Mutating a minibinder against a Schlafen AlbA-2 domain-containing protein

The target is a Schlafen AlbA-2 domain-containing protein from Cytophagales.

Target sequence: MLSAKKDSEYISLLIMQPEGETLDFKQNISNSEKIAKTLVAFANTSGGKIVIGVSDRKEIIGIDEHEEVFMIERASEKYCQPPVPIYFELYLHENYNYDTEMTEEKYILVVNVPKSSQKHFLLNKKGDLTSYIRIDDRSIPE

Starting minibinder sequence: MKLTKIEQNIILLAAKQLSFALKAAIRDIEENGGDEEELQRLKAIKELVDEFIDDFMEKYGVRGASRELKKAARRAQ

Computed backbone of the complex, before any changes:
């Protein structure tokens, strides 16, 4: 299902870009309901990618794919109405750490959200539906 | 029984790994065909696991289990 790819050039290209209408960076996903807003916004607007495992300073921190995949899939299944289609790509980043004198392996998860032909809504815990769209680097209720 | 912080992280990570494996098995049957009764059983188990994960994270406030376990392993060295 998820085989890690080694494509340092692609990852560098993504990280060099600022967040925008079709690109968002996260270090990790701590709340499925919160990230569901971005899933909905991407699906409703132009599609997009969420790159997980990159800090606010654009440093590659890495993730555990099992944890992040769970959070994203749960976000779509539980908090998006209808569920937002997504697909994942896993990347392996290798970097030599001079302090430990070892090559560190860090995984980056790219969450691809195609633009949807259906309108999607955030379904909160109370049962309320709110639509979101992507404007610049923010996911905004409409 | 009161769980330690390390135990909470181990349980959460293991549960998320189980959810991941169940999703992969379900997807394999859906894409390549297989026993419908097994498919429904796997889906039911996955929902139980996913609800457990949701409830566990809410109860203990645990987030980022893999990172926390890696930190604990480094301190033990």
């Amino acid at each position: 299902m998820l085989s890690a790819k080694k494509d340092s050039e692609y990852i560098s290209l993504l990280i060099m870009q600022p967040e925008g209408e079709t690109l968002d960076f996260k270090q990790n996903i701590s709340n499925s309901e919160k990230i569901a807003k971005t899933l909905v916004a991407f699906a409703n607007t132009s599609g997009g990618k969420i790159v997980i495992g990159v800090s606010d300073r654009k440093e590659i921190i890495g993730i555990d794919e099992h944890e992040e995949v769970f959070m994203i899939e749960r976000a779509s299944e539980k908090y998006c109405q209808p569920p937002v289609p997504i697909y994942f790509e896993l990347y392996l980043h290798e970097n030599y750490n001079y302090d430990t004198e070892m090559t560190e392996e860090k995984y980056i998860l790219v969450v691809n959200v195609p633009k949807s032909s259906q309108k999607h809504f955030l379904l909160n815990k109370k049962g309320d539906l709110t639509s979101y769209i992507r404007i610049d680097d923010r996911s905004i209720p409409e | 029984m009161k769980l330690t912080k390390i135990e909470q992280n181990i349980i959460l990570l293991a549960a998320k790994q189980l959810s991941f494996a169940l999703k992969a098995a379900i997807r394999d049957i859906e894409e390549n065909g297989g026993d419908e009764e097994e498919l429904q059983r796997l889906k039911a188990i996955k929902e139980l696991v996913d609800e457990f994960i949701d409830d566990f994270m809410e109860k203990y406030g645990v987030r980022g289990a893999s990172r926390e376990l890696k930190k604990a392993a480094r301190r033990a060295q």

Every structure and every effect on binding here is a computer prediction, not a measurement.

Asp54, in the binder's second helix, forms salt bridges with the target's Arg74 and Lys78. Does isoleucine in place of Asp54 make a weaker or stronger partner? Weaker, the prediction says. Ile54 lies against the target's Phe70, Met71 and Arg74, but the binder shifts, and its Leu13, Lys16 and Gln17 lose contacts. In this setting, the new packing apparently cannot repay those losses and the broken salt bridges.

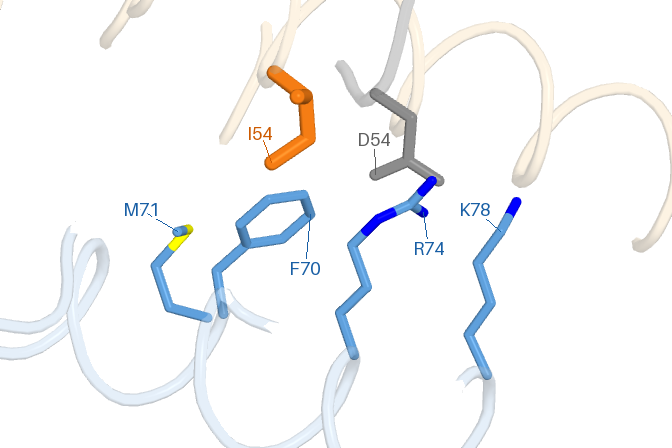
Isoleucine (orange) in place of the binder's Asp54 (gray), with the target's Phe70, Met71, Arg74 and Lys78 in blue. In every panel, a dashed line is a polar contact in that particular model; the text goes by what most predictions agree on, which may be fewer bonds.

Arg63, in a binder loop, rests against the target's Ser30. With asparagine in place of Arg63, does the binder hold on more tightly? Seemingly not; its modelled grip stays similar, and the starting design is kept. Asn63 still touches Ser30 and hydrogen-bonds to the target's Asn28, which suggests an even trade.

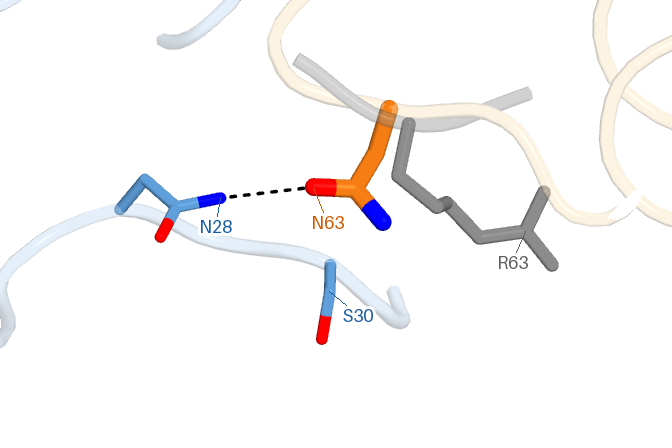
Asparagine in place of the binder's Arg63, with the target's Asn28 and Ser30.

Ser19, in the binder's first helix, touches the target's Phe70. Should valine in place of Ser19 go forward into affinity maturation? No; it is predicted to undermine binding severely. The binder can no longer be placed reliably, so there are no new contacts to interpret. Perhaps a branched side chain is too bulky here.

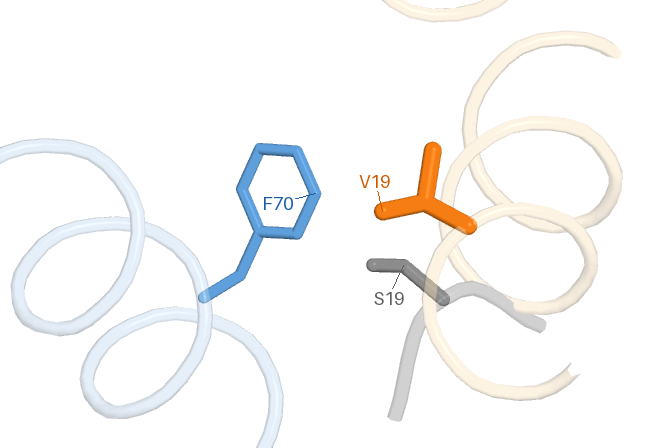
Valine in place of the binder's Ser19, with the target's Phe70.

The binder's Leu13, in the first helix, touches the target's Glu67. Its Ser66, in the third, meets the target's Asp64 and makes a backbone hydrogen bond to Glu67. What is the likely effect of isoleucine in place of Leu13 and phenylalanine in place of Ser66? A large loss in predicted binding, with no dependable bound arrangement. An aromatic ring might crowd the close backbone approach, but neither mutation can be blamed separately.

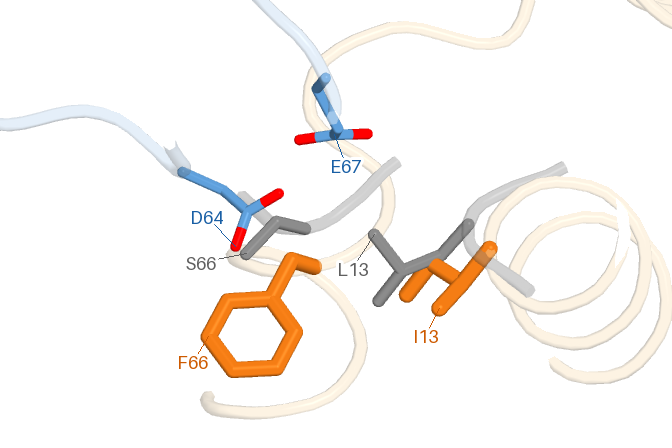
Phenylalanine and isoleucine in place of the binder's Ser66 and Leu13, with the target's Asp64 and Glu67.

The binder's Lys16, in the first helix, lies along the target's Glu67 and Phe70, forming a salt bridge with the former. Its Arg67, in the third, only grazes the target's Gln27 and Ile61. Compared with the best design so far, does binding improve with glutamate in place of Lys16 and aspartate in place of Arg67? No, computed binding declines. Asp67 makes no lasting contact, and the binder's Leu13, Gln17 and Ser19 lose theirs, although its Arg63 gains some. Glu16 puts a negative charge beside the target's Glu67, so repulsion plausibly contributes.

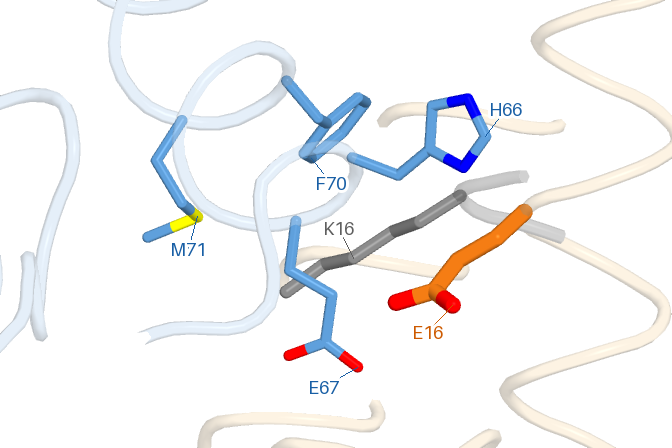
Glutamate in place of the binder's Lys16, with the target's His66, Glu67, Phe70 and Met71.

Glu51, in the binder's second helix, forms a salt bridge with the target's Arg74. Briefly, what does leucine in place of Glu51 do to binding? It has no clear predicted effect and is not kept. Leu51 only brushes Arg74, the binder's Glu47 loses its bridge to that residue, and its Ser19 leaves the target's Phe70. These contacts seem dispensable here.

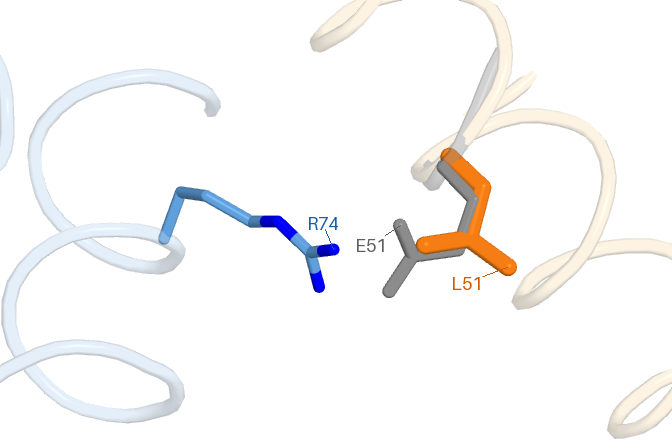
Leucine in place of the binder's Glu51, with the target's Arg74.

In the binder's second helix, Ile53 sits against the target's Phe70, while Asp54 pairs with the target's Arg74 and Lys78. Do lysine in place of Ile53 and threonine in place of Asp54 make a weaker or stronger partner? Weaker, as modelled. The binder docks differently: Lys53 forms salt bridges with the target's Asp64 and Glu67, while Thr54 hydrogen-bonds to the target's His66 and touches its Phe70. The new polar contacts presumably offer less than the arrangement they replace.

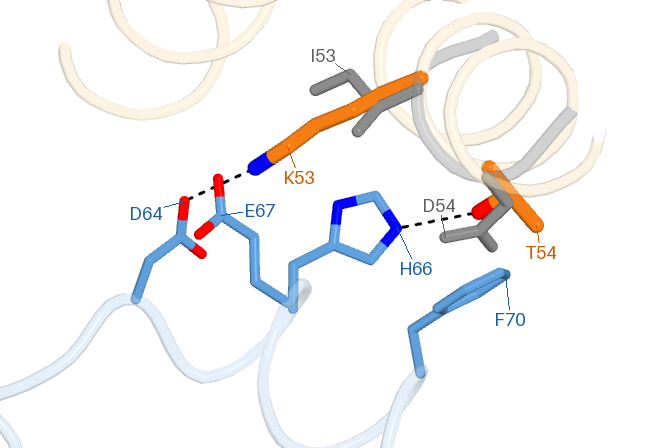
Lysine and threonine in place of the binder's Ile53 and Asp54, with the old binder laid onto the new pose beside the target's Asp64, His66, Glu67 and Phe70.

The binder's Gln17, in the first helix, touches the target's His66. Its Asp50, in the second, meets the target's Phe70 and Arg74, near the like-charged Glu77. With methionine in place of Gln17 and glutamate in place of Asp50, does the binder hold on more tightly? By prediction, yes, and this becomes the best design so far. Met17 keeps the His66 contact. Glu50, still against Phe70 and near Glu77, gains a salt bridge to Arg74 as the binder's Glu47 loses one. Glutamate's longer reach may help, but the two mutations cannot be credited separately.

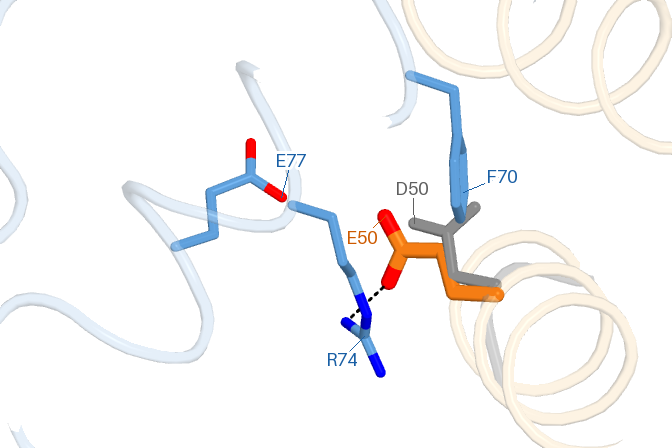
Glutamate in place of the binder's Asp50, with the target's Phe70, Arg74 and Glu77.

Phe20, in the binder's first helix, covers the target's Met1, His66 and Val69, and the binder's Glu50 bridges to the target's Arg74. Should aspartate in place of Phe20 and arginine in place of Glu50 go forward? No; predicted binding falls sharply, and no reliable pose emerges. Putting a small charged group where a ring covered a largely nonpolar patch is a plausible cause, though the arginine may contribute.

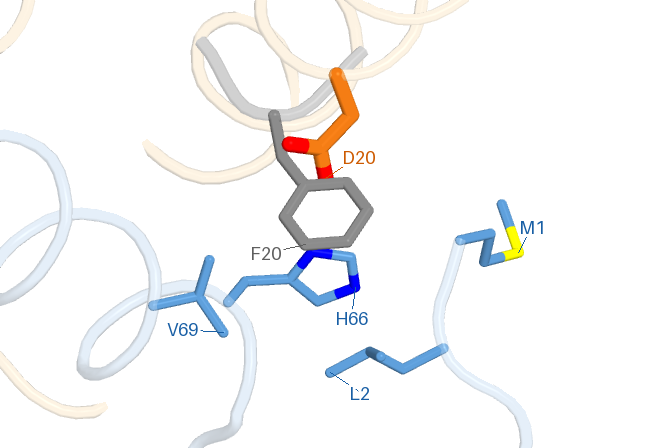
Aspartate in place of the binder's Phe20, with the target's Met1, Leu2, His66 and Val69.

The binder's Lys16 and Glu50 both touch the target's Phe70, and pair with the target's Glu67 and Arg74 respectively. What is the likely effect of isoleucine in place of Lys16 and arginine in place of Glu50? No real change in binding is expected, and neither is kept. Ile16 lies against the target's His66 and Glu67. Arg50 keeps the Phe70 contact and bridges to the target's Glu77, but sits near the like-charged Arg74. Either charge may find a partner here, although the mutations could also be offsetting each other.

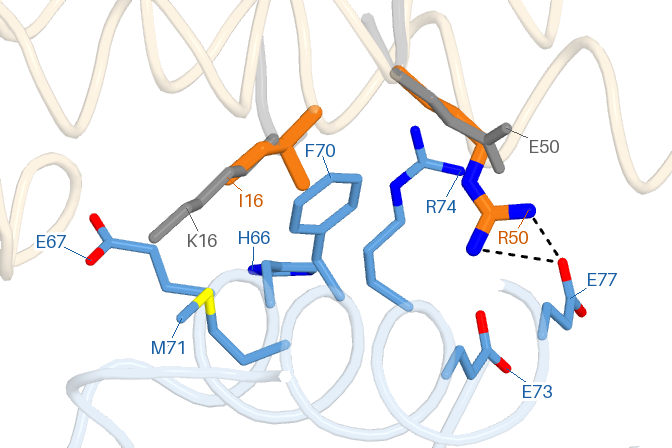
Arginine and isoleucine in place of the binder's Glu50 and Lys16, with the target's His66, Glu67, Phe70, Arg74 and Glu77.

The binder's Lys16 thus still touches the target's Phe70 and pairs with its Glu67. Compared with the best design so far, does leucine in place of Lys16 improve binding? Yes, predicted binding improves, and the mutation is carried forward. Leu16 nestles against the target's His66, Glu67 and Phe70. The binder's Phe20 now reaches Phe70 too, and its Arg63 leaves the target's Ser30 for the Ile29 backbone and Glu67. Fuller nonpolar packing seems to outweigh the lost salt bridge and the packing lost at the binder's Leu13 and Ser66.

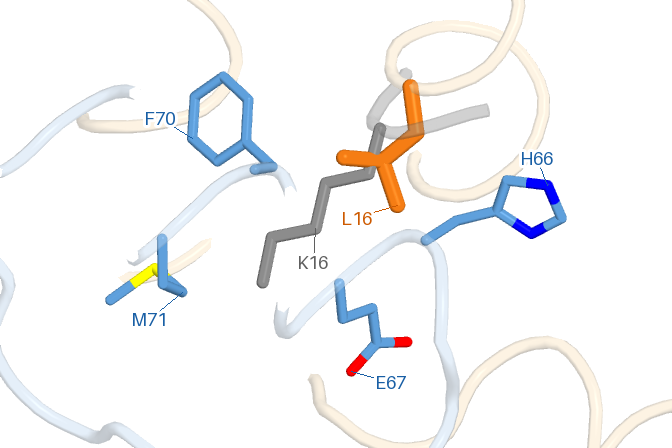
Leucine in place of the binder's Lys16, with the target's His66, Glu67, Phe70 and Met71.

The binder's Glu50 lies against the target's Phe70 and pairs with its Arg74. In short, what does threonine in place of Glu50 do? It impairs modelled binding. Thr50 touches both residues but cannot form the salt bridge, and the binder's Phe20 slips off Phe70. The missing charge probably matters.

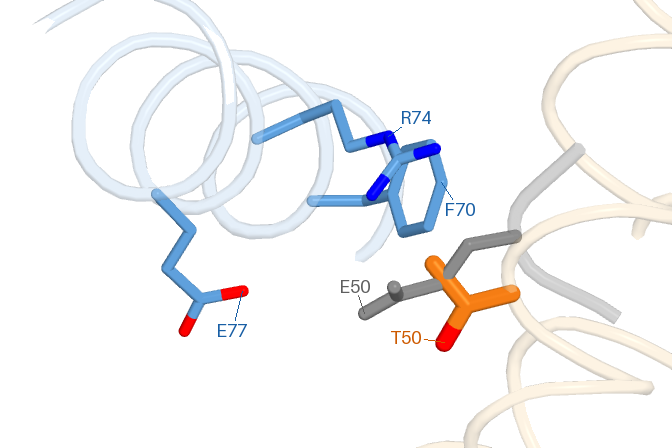
Threonine in place of the binder's Glu50, with the target's Phe70, Arg74 and Glu77.

The binder's Ile53 presses against the target's Phe70. Does methionine in place of Ile53 make a weaker or stronger partner? Weaker, it appears from the prediction. Met53 still meets Phe70 and the binder's Met57 joins it, but its Phe20 loses that contact and its Arg63 packs less against the target's Glu67. Compact isoleucine may fit around the ring better than a long, flexible chain.

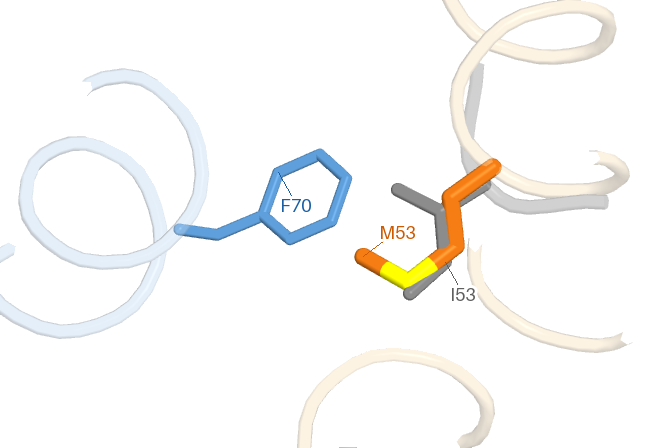
Methionine in place of the binder's Ile53, with the target's Phe70.

The binder's Asp54 still pairs with the target's Arg74 and Lys78. Now that the binder carries Leu16, Met17 and Glu50, does isoleucine in place of Asp54 tighten its hold? Seemingly yes; predicted binding strengthens, making this the best design so far. Ile54 again meets the target's Phe70, Met71 and Arg74. The binder's Met57 leaves Met71, but this time the first helix keeps its contacts. The intervening mutations may steady the pose enough for the packing to pay, so a mutation's value can depend on its background.

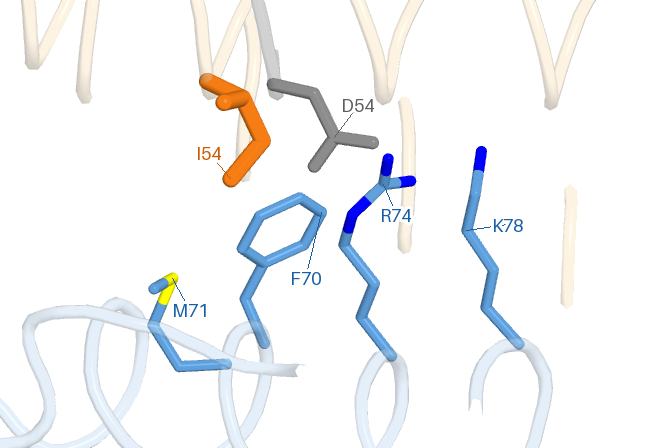
Isoleucine in place of the binder's Asp54, with the target's Phe70, Met71, Arg74 and Lys78.

The binder's Met17 rests on the target's His66. Should arginine in place of Met17 go into affinity maturation? It is optional; computed binding seems unaffected, and methionine stays. Arg17 only skims His66, and the binder's Leu16 loses touch with it, suggesting that close packing on this histidine is not critical.

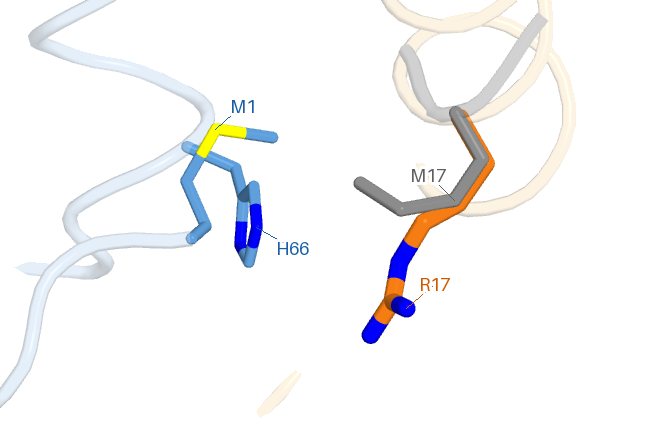
Arginine in place of the binder's Met17, with the target's Met1 and His66.

The binder's Arg63 now hydrogen-bonds to the backbone of the target's Ile29 and forms salt bridges with its Glu67 and Glu68. What is the likely effect of asparagine in place of Arg63 here? A loss in predicted binding. Asn63 hardly reaches Glu67, and the binder's Gly64 loses a backbone hydrogen bond to the target's Asp64. The same mutation was neutral in the starting design, presumably because arginine was doing less there.

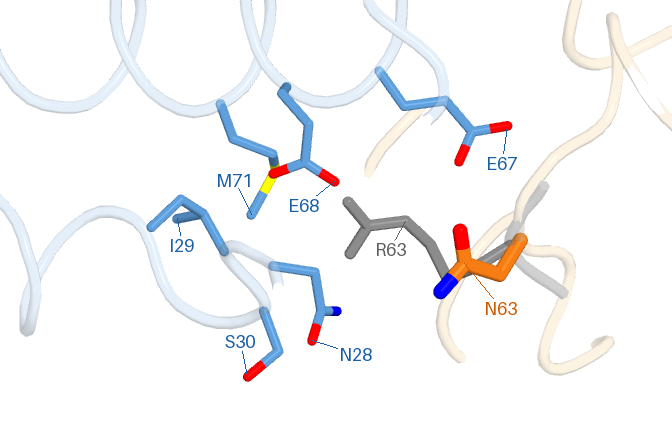
Asparagine in place of the binder's Arg63, with the target's Asn28, Ile29, Ser30, Glu67 and Glu68.

The binder keeps Arg63, with its links to the target's Ile29, Glu67 and Glu68. Does valine in place of Arg63 improve on the best design so far? No, modelled binding declines. Val63 merely grazes Glu67, and the binder's Gly64 again loses its bond to the target's Asp64. With polar and nonpolar replacements both falling short, arginine's reach and charge appear to be what count.

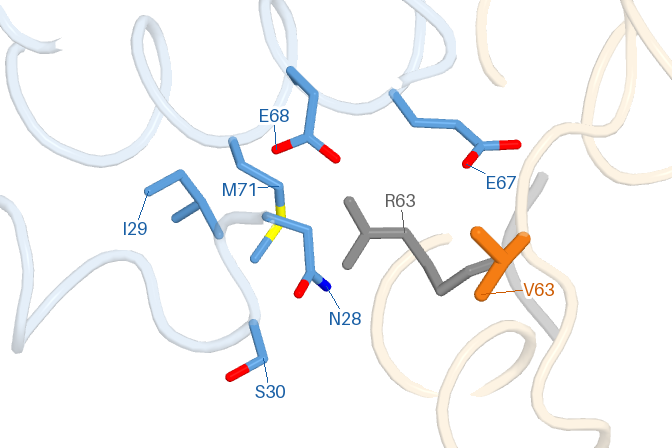
Valine in place of the binder's Arg63, with the target's Asn28, Ile29, Ser30, Glu67 and Glu68.

The binder's Glu50 touches the target's Phe70 and bridges to its Arg74, close to its Glu77. Briefly, what does leucine in place of Glu50 do? It greatly impairs predicted binding, leaving the binder's placement uncertain. A nonpolar side chain probably suits this charged patch poorly.

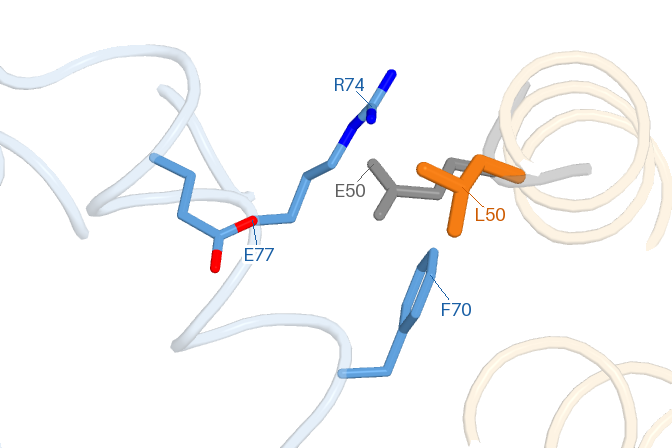
Leucine in place of the binder's Glu50, with the target's Phe70, Arg74 and Glu77.

The binder's Glu50 therefore remains beside the target's Phe70 and Arg74. Does phenylalanine in place of Glu50 make a weaker or stronger partner? Far weaker, by prediction. Phe50 touches Phe70, but the salt bridge is gone, and the binder's Gly64 and Ala65 lose backbone hydrogen bonds to the target's Asp64. Contact between rings seems no substitute for charge pairing here.

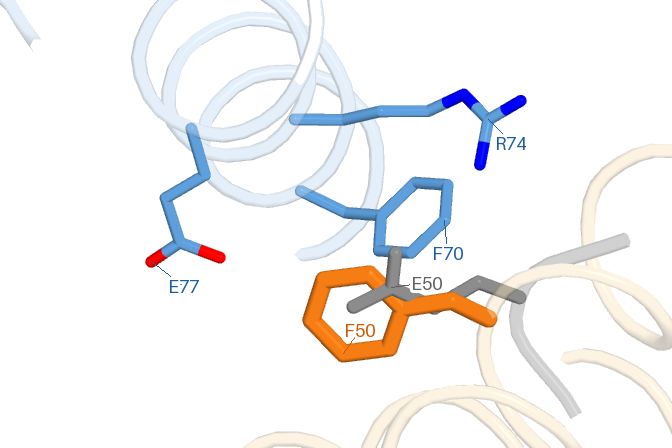
Phenylalanine in place of the binder's Glu50, with the target's Phe70, Arg74 and Glu77.

The best design overall has leucine in place of Lys16, methionine in place of Gln17, glutamate in place of Asp50 and isoleucine in place of Asp54. It is predicted to bind far better than the starting design, and its interface is modelled with confidence.

Final sequence: MKLTKIEQNIILLAALMLSFALKAAIRDIEENGGDEEELQRLKAIKELVEEFIIDFMEKYGVRGASRELKKAARRAQ

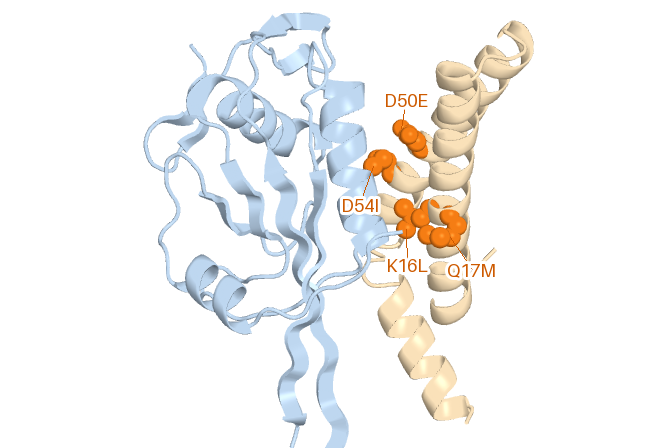
The final complex, with the target pale blue, the binder pale orange and the side chains that differ from the start as orange spheres.

The predictions favor a binder that surrounds the target's Phe70 with nonpolar side chains: Leu16 and Phe20 from the first helix, and Ile53 and Ile54 from the second. Shape and context matter, since methionine does worse at binder position 53, and Ile54 helps only in the already improved design. Binder position 50 favors a charged residue, with glutamate pairing with the target's Arg74 the best supported. The binder's loop favors Arg63, which reaches the target's Ile29 backbone, Glu67 and Glu68, while the backbone of binder residues 64 to 67 hydrogen-bonds to the target's Asp64. Binder positions 17 and 51 appear more tolerant.

In the binder, the predictions argue against valine at position 19, uncharged residues at 50, and short side chains at 63 once the arginine is engaged. Less certainly, because each came with a second mutation, they also disfavor acidic residues at 16 or 20, lysine at 53 and a bulky ring at 66.